The target is a polymerase nucleotidyl transferase domain-containing protein from Chlamydiota, or possibly one domain of it: MLLKSASKILKQHKEELAEQGGRSLAIFGSVARNESTSKSDVDILIDFDSKRGVFAFVGLKSYLENLLDCNIDLVTKDALHPALKSKILCEAENVF

The starting binder is a nanobody: EVQLVESGGGLVQAGGSLRLSCVASGITSLTGQTAWYRQPPGNERDWVATILGSYTAYADSVKGRFTVSRDNAKNTLYLQMNSLEPEDTATYYCWDGNFRIWGQGTLVTVSS

Backbone model:
């Protein structure tokens, strides 16, 4: 899936994502580097309202997988390990 | 519920190799950020390696000897440990960052 296509779809559903606790999100990884294939996962860095709990997070991940029709690697900004943080934040393309 | 179960630990001589596995089960699969930690006897739990998609990172003490990988189809996280040293003796724990849960651990003992 291309970065432009993924970003467009995600922006179109911003209100629905916000209702599920997604305050902002960015795309990183192979999609953001324009190196993705049809089999590539879409890596998403999300600012998620942690008060909603684990089931809400799983629900949001499933929503995104259905929305984009591909596998999603979903990670919250606060869970990002320091050893990876600088590289991922440098590559991330903000969507909203 | 989500559960993590480690396996593959045991007794090995210095210079040897082991492959640890961590199988996830429950509502979701091992995606997002996952990691290996270890707790040497009488010490605190230390970070060993992390994987997030194509990104990996390692503690300095294991770089070049350990390799973390993940098979999403099997919901399994792996740690290949080569050139083991007695200082690698520890209980190894799998960690899932999305659910902030730990496995129960698998003991690795490296004899000289």
């Amino acid at each position: 899936m291309l970065l432009k296509s993924a970003s467009k779809i995600l922006k179109q559903h911003k209100e629905e994502l916000a209702e599920q606790g997604g305050r902002s999100l960015a795309i990183f990884g192979s999609v953001a580097r324009n190196e993705s294939t049809s089999k590539s996962d879409v890596d998403i860095l999300i600012d998620f309202d942690s008060k909603r709990g684990v089931f809400a997070f799983v629900g949001l991940k499933s929503y995104l997988e259905n929305l984009l029709d591909c596998n999603i690697d979903l990670v919250t900004k606060d869970a990002l390990h320091p050893a990876l943080k600088s590289k991922i934040l440098c590559e991330a393309e903000n969507v909203f | 519920e989500v559960q993590l179960v480690e396996s593959g630990g045991g007794l090995v001589q210095a210079g040897g190799s082991l492959r640890l596995s961590c199988v996830a089960s429950g509502i979701t699969s091992l995606t997002g950020q996952t990691a290996w930690y270890r707790q040497p006897p009488g010490n605190e739990r230390d970070w060993v390696a992390t994987i997030l998609g194509s990104y990996t990172a390692y503690a300095d003490s294991v770089k070049g000897r350990f390799t973390v990988s993940r098979d999403n189809a099997k919901n399994t996280l792996y740690l290949q440990m080569n050139s083991l040293e007695p200082e690698d003796t520890a209980t190894y724990y799998c960690w899932d960052g999305n659910f902030r849960i730990w496995g129960q651990g698998t003991l690795v003992t490296v004899s000289s």

Residues are numbered sequentially along each chain, not by an antibody scheme. All structures are modeled, and the effects on binding are computed estimates that no experiment has tested.

The site has two hydrophobic patches. The target's Phe28, Val75, Leu84 and Ile88 meet the binder's CDR2 loop, while the target's Val54, Phe55, Phe57 and Val58 meet CDR1 and CDR3. The target also offers acidic groups at Asp43, Asp73, Asp78 and Glu91, and backbone hydrogen-bonding partners between Leu74 and His81. Each trial is compared with the parent sequence, the best design up to that point.

## Trial 1: Gly53

What does asparagine in place of Gly53 do in CDR2?

Result: The ranking is about the same, and the parent sequence stays. Glycine only grazes the target's Asp73, whereas asparagine hydrogen-bonds to target Asp43. Losses elsewhere may cancel that gain: binder Tyr55 lets go of target Gly29, and binder Arg70 loses its salt bridge to target Asp73.

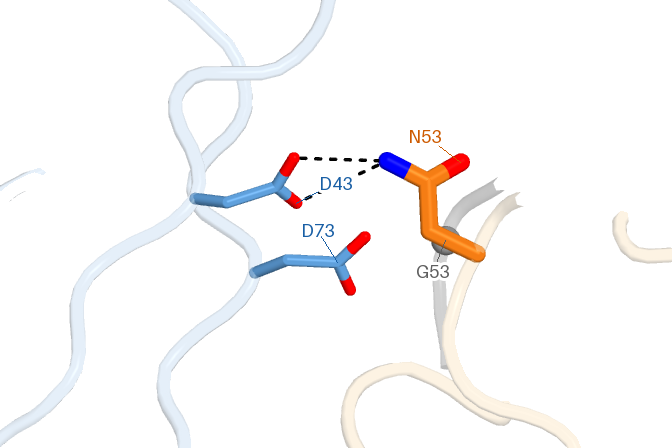
Asparagine (orange) in place of Gly53 (gray), with the target's Asp43 and Asp73 (blue). Only one of the repeated predictions is pictured each time, with dashes for its possible hydrogen bonds; the discussion ignores those that don't recur across predictions.

## Trial 2: Leu52 and Gly97

How does the binder fare with valine in place of Leu52 in CDR2 and alanine in place of Gly97 in CDR3?

Result: It ranks better and becomes the parent sequence. The shorter valine gives up the target's Phe28 but keeps its Val75, Leu84 and Ile88. Alanine, like glycine, just brushes target Ala79. Binder Gln33 now rests against target Val75 and Ala79, and binder Thr31 shifts from target Lys61 to Phe57. The loops may be seating more snugly, though this trial cannot separate the substitutions.

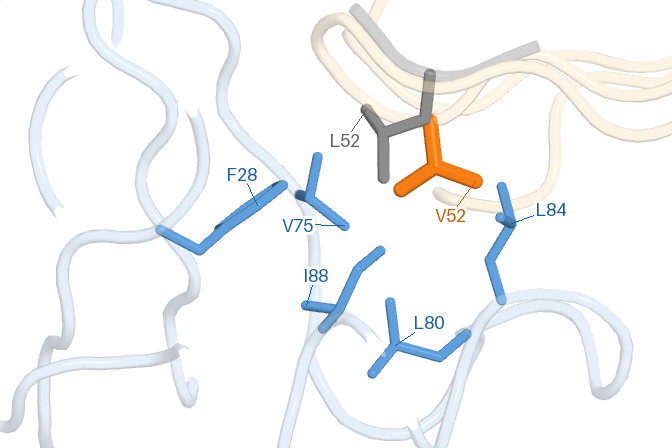
Valine in place of Leu52, with the target's Phe28, Val75, Leu80, Leu84 and Ile88.

## Trial 3: Gln33 and Gly53

What follows from threonine in place of Gln33 in CDR1, together with lysine in place of Gly53?

Result: The pair is computed to be unfavorable and is dropped. Lysine forms salt bridges with the target's Asp41 and Asp43. Threonine, however, reaches only target Ala79, losing glutamine's contacts with Val75 and Leu80, including a backbone hydrogen bond. Either that lost reach or lysine's bulk could outweigh the charge pairing.

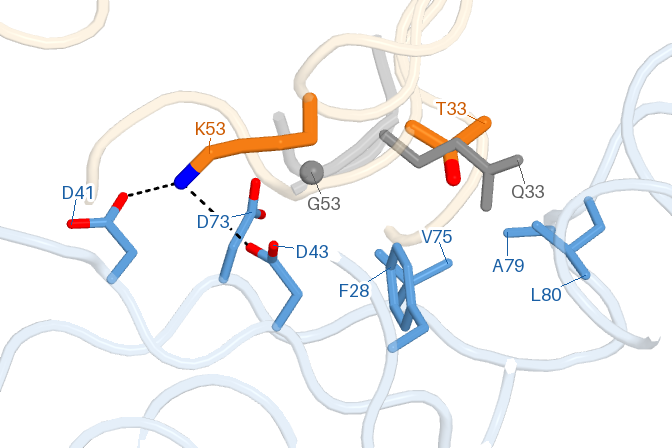
Threonine in place of Gln33 and lysine in place of Gly53, with target residues including Asp41, Asp43, Val75, Ala79 and Leu80.

## Trial 4: Gln33

What about tryptophan in place of Gln33, on its own?

Result: This ranks far worse and is not kept. The ring covers the target's Val75, Ala79 and Leu80 and adds His81, but the hydrogen bond to the Leu80 backbone disappears. Binder Ser54 also stops bonding to target Asp43. The position probably suits a slender polar side chain more than a broad ring.

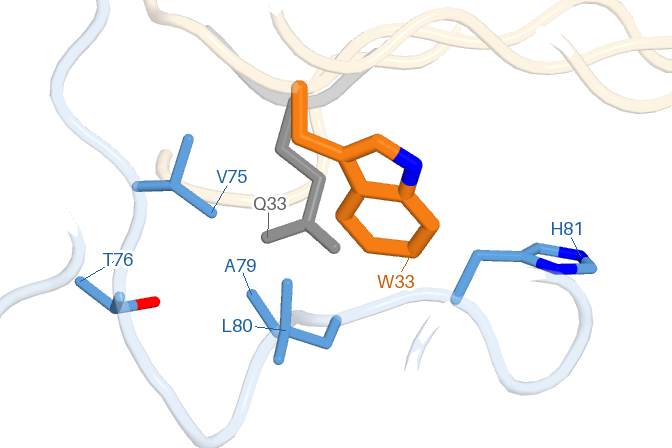
Tryptophan in place of Gln33, with the target's Val75, Thr76, Ala79, Leu80 and His81.

## Trial 5: Thr56

How does glutamine in place of Thr56 affect the design?

Result: The substitution is computed to be neutral, so threonine stays. Both side chains merely skim the target's Leu84, suggesting that this CDR2 position contributes little.

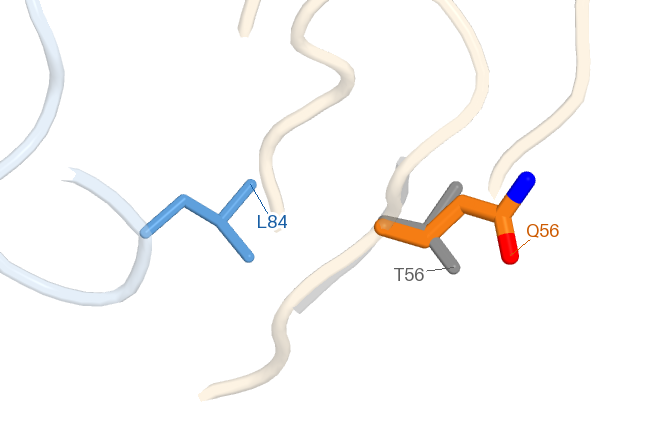
Glutamine in place of Thr56, with the target's Leu84.

## Trial 6: Ser29

What happens with leucine in place of Ser29 in CDR1?

Result: The ranking hardly moves, and serine is retained. Leucine has the same glancing contact with the target's Lys61, so its hydrophobic surface apparently finds nothing to bury against.

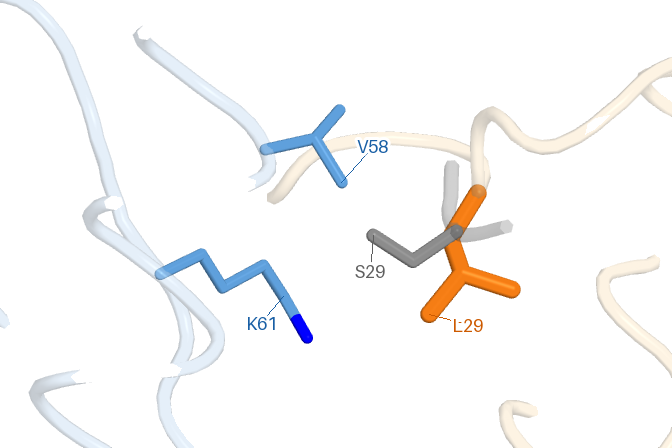
Leucine in place of Ser29, with the target's Val58 and Lys61.

## Trial 7: Ser54 and Ala57

How does CDR2 respond to tyrosine in place of Ser54 and methionine in place of Ala57?

Result: The design ranks far worse and is set aside. Tyrosine trades serine's hydrogen bonds to target Asp43 for contacts with target Gly29 and Arg33. Methionine extends beyond target Leu84 to His81 and Ala83, the very residues that the binder's framework Trp47 loses. It may be displacing Trp47, although tyrosine could share the blame.

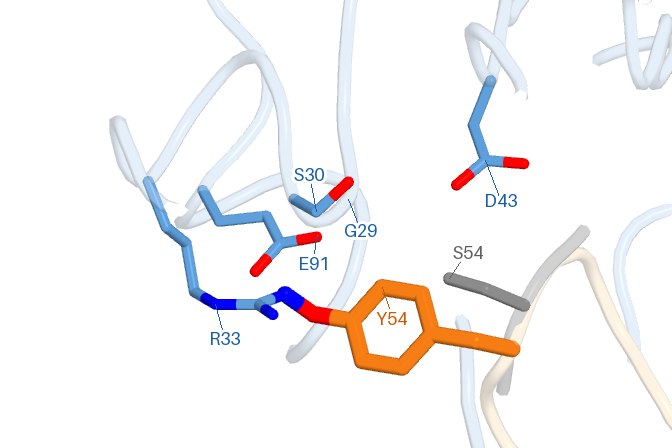
Tyrosine in place of Ser54, with the target's Gly29, Ser30, Arg33, Asp43 and Glu91.

## Trial 8: Ser29 and Ala97

What comes of arginine in place of Ser29 and valine in place of Ala97?

Result: Together they are computed to be strongly unfavorable, and neither is kept. Arginine finds no stable partner. Valine presses against the target's Ala79, while binder Gln33 loses that contact and binder Ser54 loses its bonds to target Asp43. Crowding of Gln33 is one possible cause.

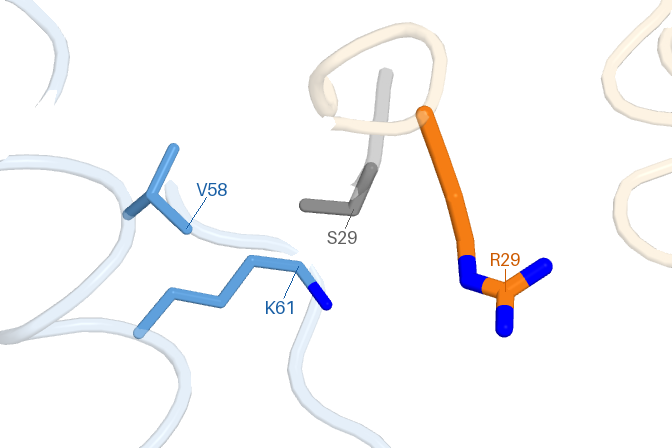
Arginine in place of Ser29, with the target's Val58 and Lys61.

## Trial 9: Phe99

What is the effect of leucine in place of Phe99 in CDR3?

Result: It ranks about level with the parent sequence, which stands. Leucine keeps the target's Val54 and loses its Phe57, so an aromatic ring seems dispensable here.

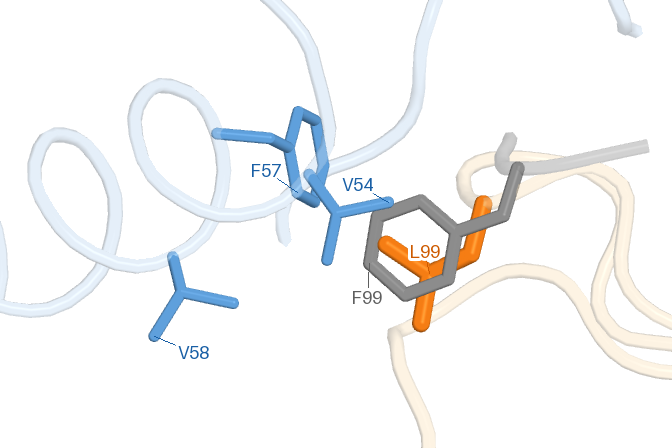
Leucine in place of Phe99, with the target's Val54, Phe57 and Val58.

## Trial 10: Gly53

How does serine in place of Gly53 compare?

Result: Serine is computed to be favorable and joins the parent sequence. Where glycine makes only faint contacts, it lies against the target's Phe28 and hydrogen-bonds to target Asp43, which binder Ser54 releases. Asparagine and lysine also reach Asp43 without improving their designs, so serine's small size may matter, though those variants differ elsewhere too.

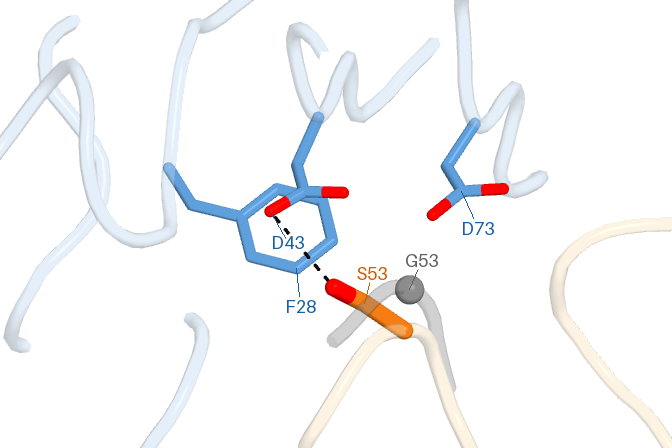
Serine in place of Gly53, with the target's Phe28, Asp43 and Asp73.

## Trial 11: Thr28 and Ala97

What do methionine in place of Thr28 in CDR1 and valine in place of Ala97 do together?

Result: They rank worse, leaving the parent sequence unchanged. Methionine loses threonine's light touch on target Val58. Valine again takes target Ala79 from binder Gln33, whose hydrogen bonds rearrange. The repeat points toward crowding at position 97, but valine is not tested alone.

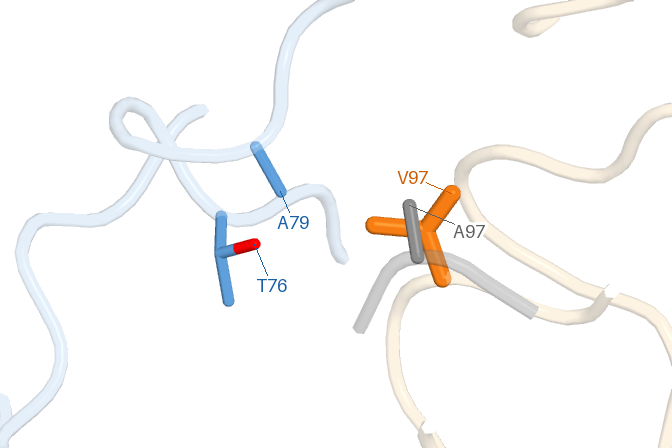
Valine in place of Ala97, with the target's Thr76 and Ala79.

## Trial 12: Thr56

Where does serine in place of Thr56 leave the design?

Result: Its rank is essentially unchanged, and threonine remains. Serine also sits at the fringe of the target's Leu84, so neither a shorter nor a longer polar side chain appears to matter here.

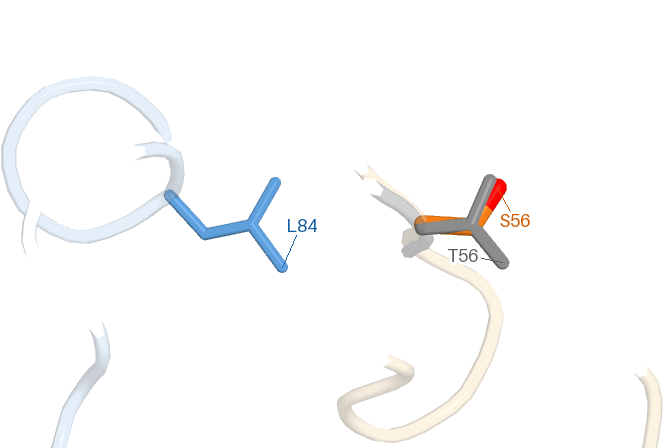
Serine in place of Thr56, with the target's Leu84.

## Trial 13: Tyr55 and Ala57

What happens in CDR2 with histidine in place of Tyr55 and methionine in place of Ala57?

Result: The combination ranks far worse and is discarded. Histidine keeps the target's Leu84, Lys87, Ile88 and Glu91, but loses tyrosine's contact with target Phe28 and its hydrogen bond to target Arg33. Methionine adds target Ala83. Binder Trp47 holds its contacts this time, so its displacement cannot explain both designs carrying Met57.

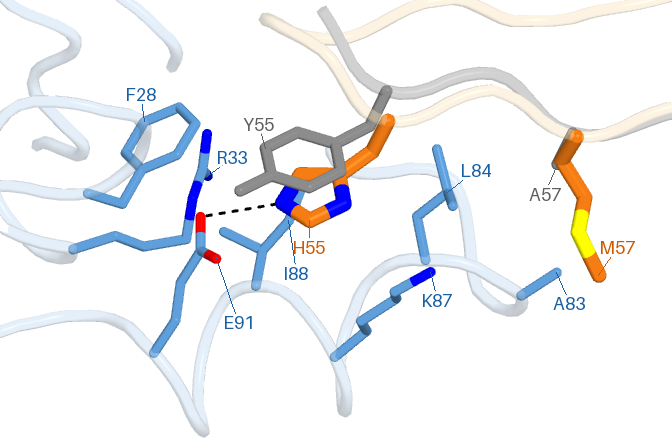
Histidine in place of Tyr55 and methionine in place of Ala57, with target residues including Phe28, Arg33, Ala83, Leu84 and Glu91.

## Trial 14: Tyr55 and Arg100

How do glutamate in place of Tyr55 and tyrosine in place of Arg100 fare?

Result: The pair is computed to be unfavorable and is not adopted. Glutamate gains a salt bridge with the target's Lys87, but loses target Phe28, Ile88 and Arg33 and sits near the like charge of target Glu91. Position 100, in CDR3, makes only marginal contact either way. Lost packing and repulsion are plausible causes.

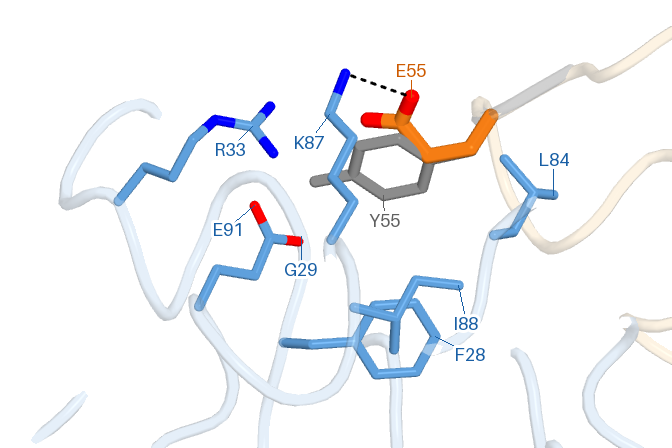
Glutamate in place of Tyr55, with target residues including Phe28, Arg33, Lys87, Ile88 and Glu91.

## Trial 15: Ala97

What does glycine in place of Ala97, a return to the starting residue, do?

Result: The computed effect is neutral, and alanine stays. Both residues only graze the target's Thr76 and Ala79. This suggests that binder Val52 accounts for most of the gain in trial 2.

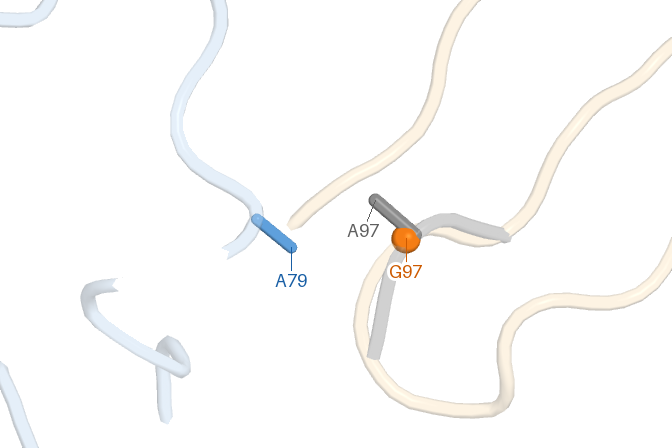
Glycine in place of Ala97, with the target's Ala79.

## Trial 16: Gly32

What follows from alanine in place of Gly32 in CDR1?

Result: The design ranks far better and becomes the parent sequence. Glycine skims the target's Asp73, Leu74 and Val75, whereas alanine rests on Asp73. Binder Ser53 gains a hydrogen bond to that aspartate as binder Arg70 loses its salt bridge to it, and binder Gln33 bonds to the side chain of target Thr76. The methyl group may both fill a gap and stiffen the loop.

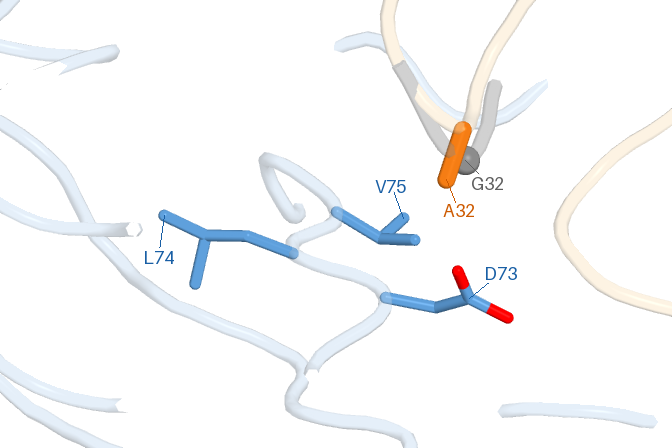
Alanine in place of Gly32, with the target's Asp73, Leu74 and Val75.

## The final design

The best design comes from trial 16 and ranks far better than the start, carrying Ala32, Val52, Ser53 and Ala97: EVQLVESGGGLVQAGGSLRLSCVASGITSLTAQTAWYRQPPGNERDWVATIVSSYTAYADSVKGRFTVSRDNAKNTLYLQMNSLEPEDTATYYCWDANFRIWGQGTLVTVSS

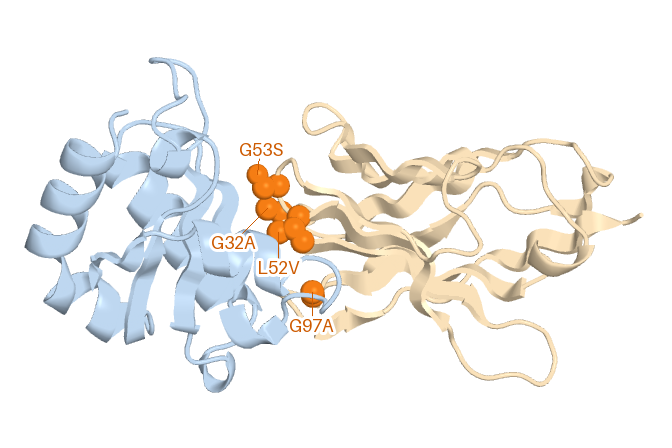
The final complex, with the target pale blue, the binder pale orange and side chains that differ from the start as orange spheres.

In the confidently predicted interface, binder Val52 and Tyr55 cover the patch around target Leu84 and Ile88, with the tyrosine also bonding to target Arg33 and Glu91. Binder Gln33 and Asn98 hold the target's backbone, and binder Trp47 lies against target His81 and Ala83. Binder Ile27, Thr31 and Phe99 cover the other hydrophobic patch.

The predictions favor compact side chains on the binder: alanine at 32 and serine at 53 beside the target's aspartates, and probably valine at 52. They also favor keeping glutamine at 33 and, on the evidence of paired substitutions, tyrosine at 55 and small residues at 54, 57 and 97. Leucine is tolerated at 29 and 99, as are glutamine and serine at 56. They disfavor tryptophan at 33, and designs that add bulk at a neighbor's expense or gain a salt bridge while giving up established packing and hydrogen bonds.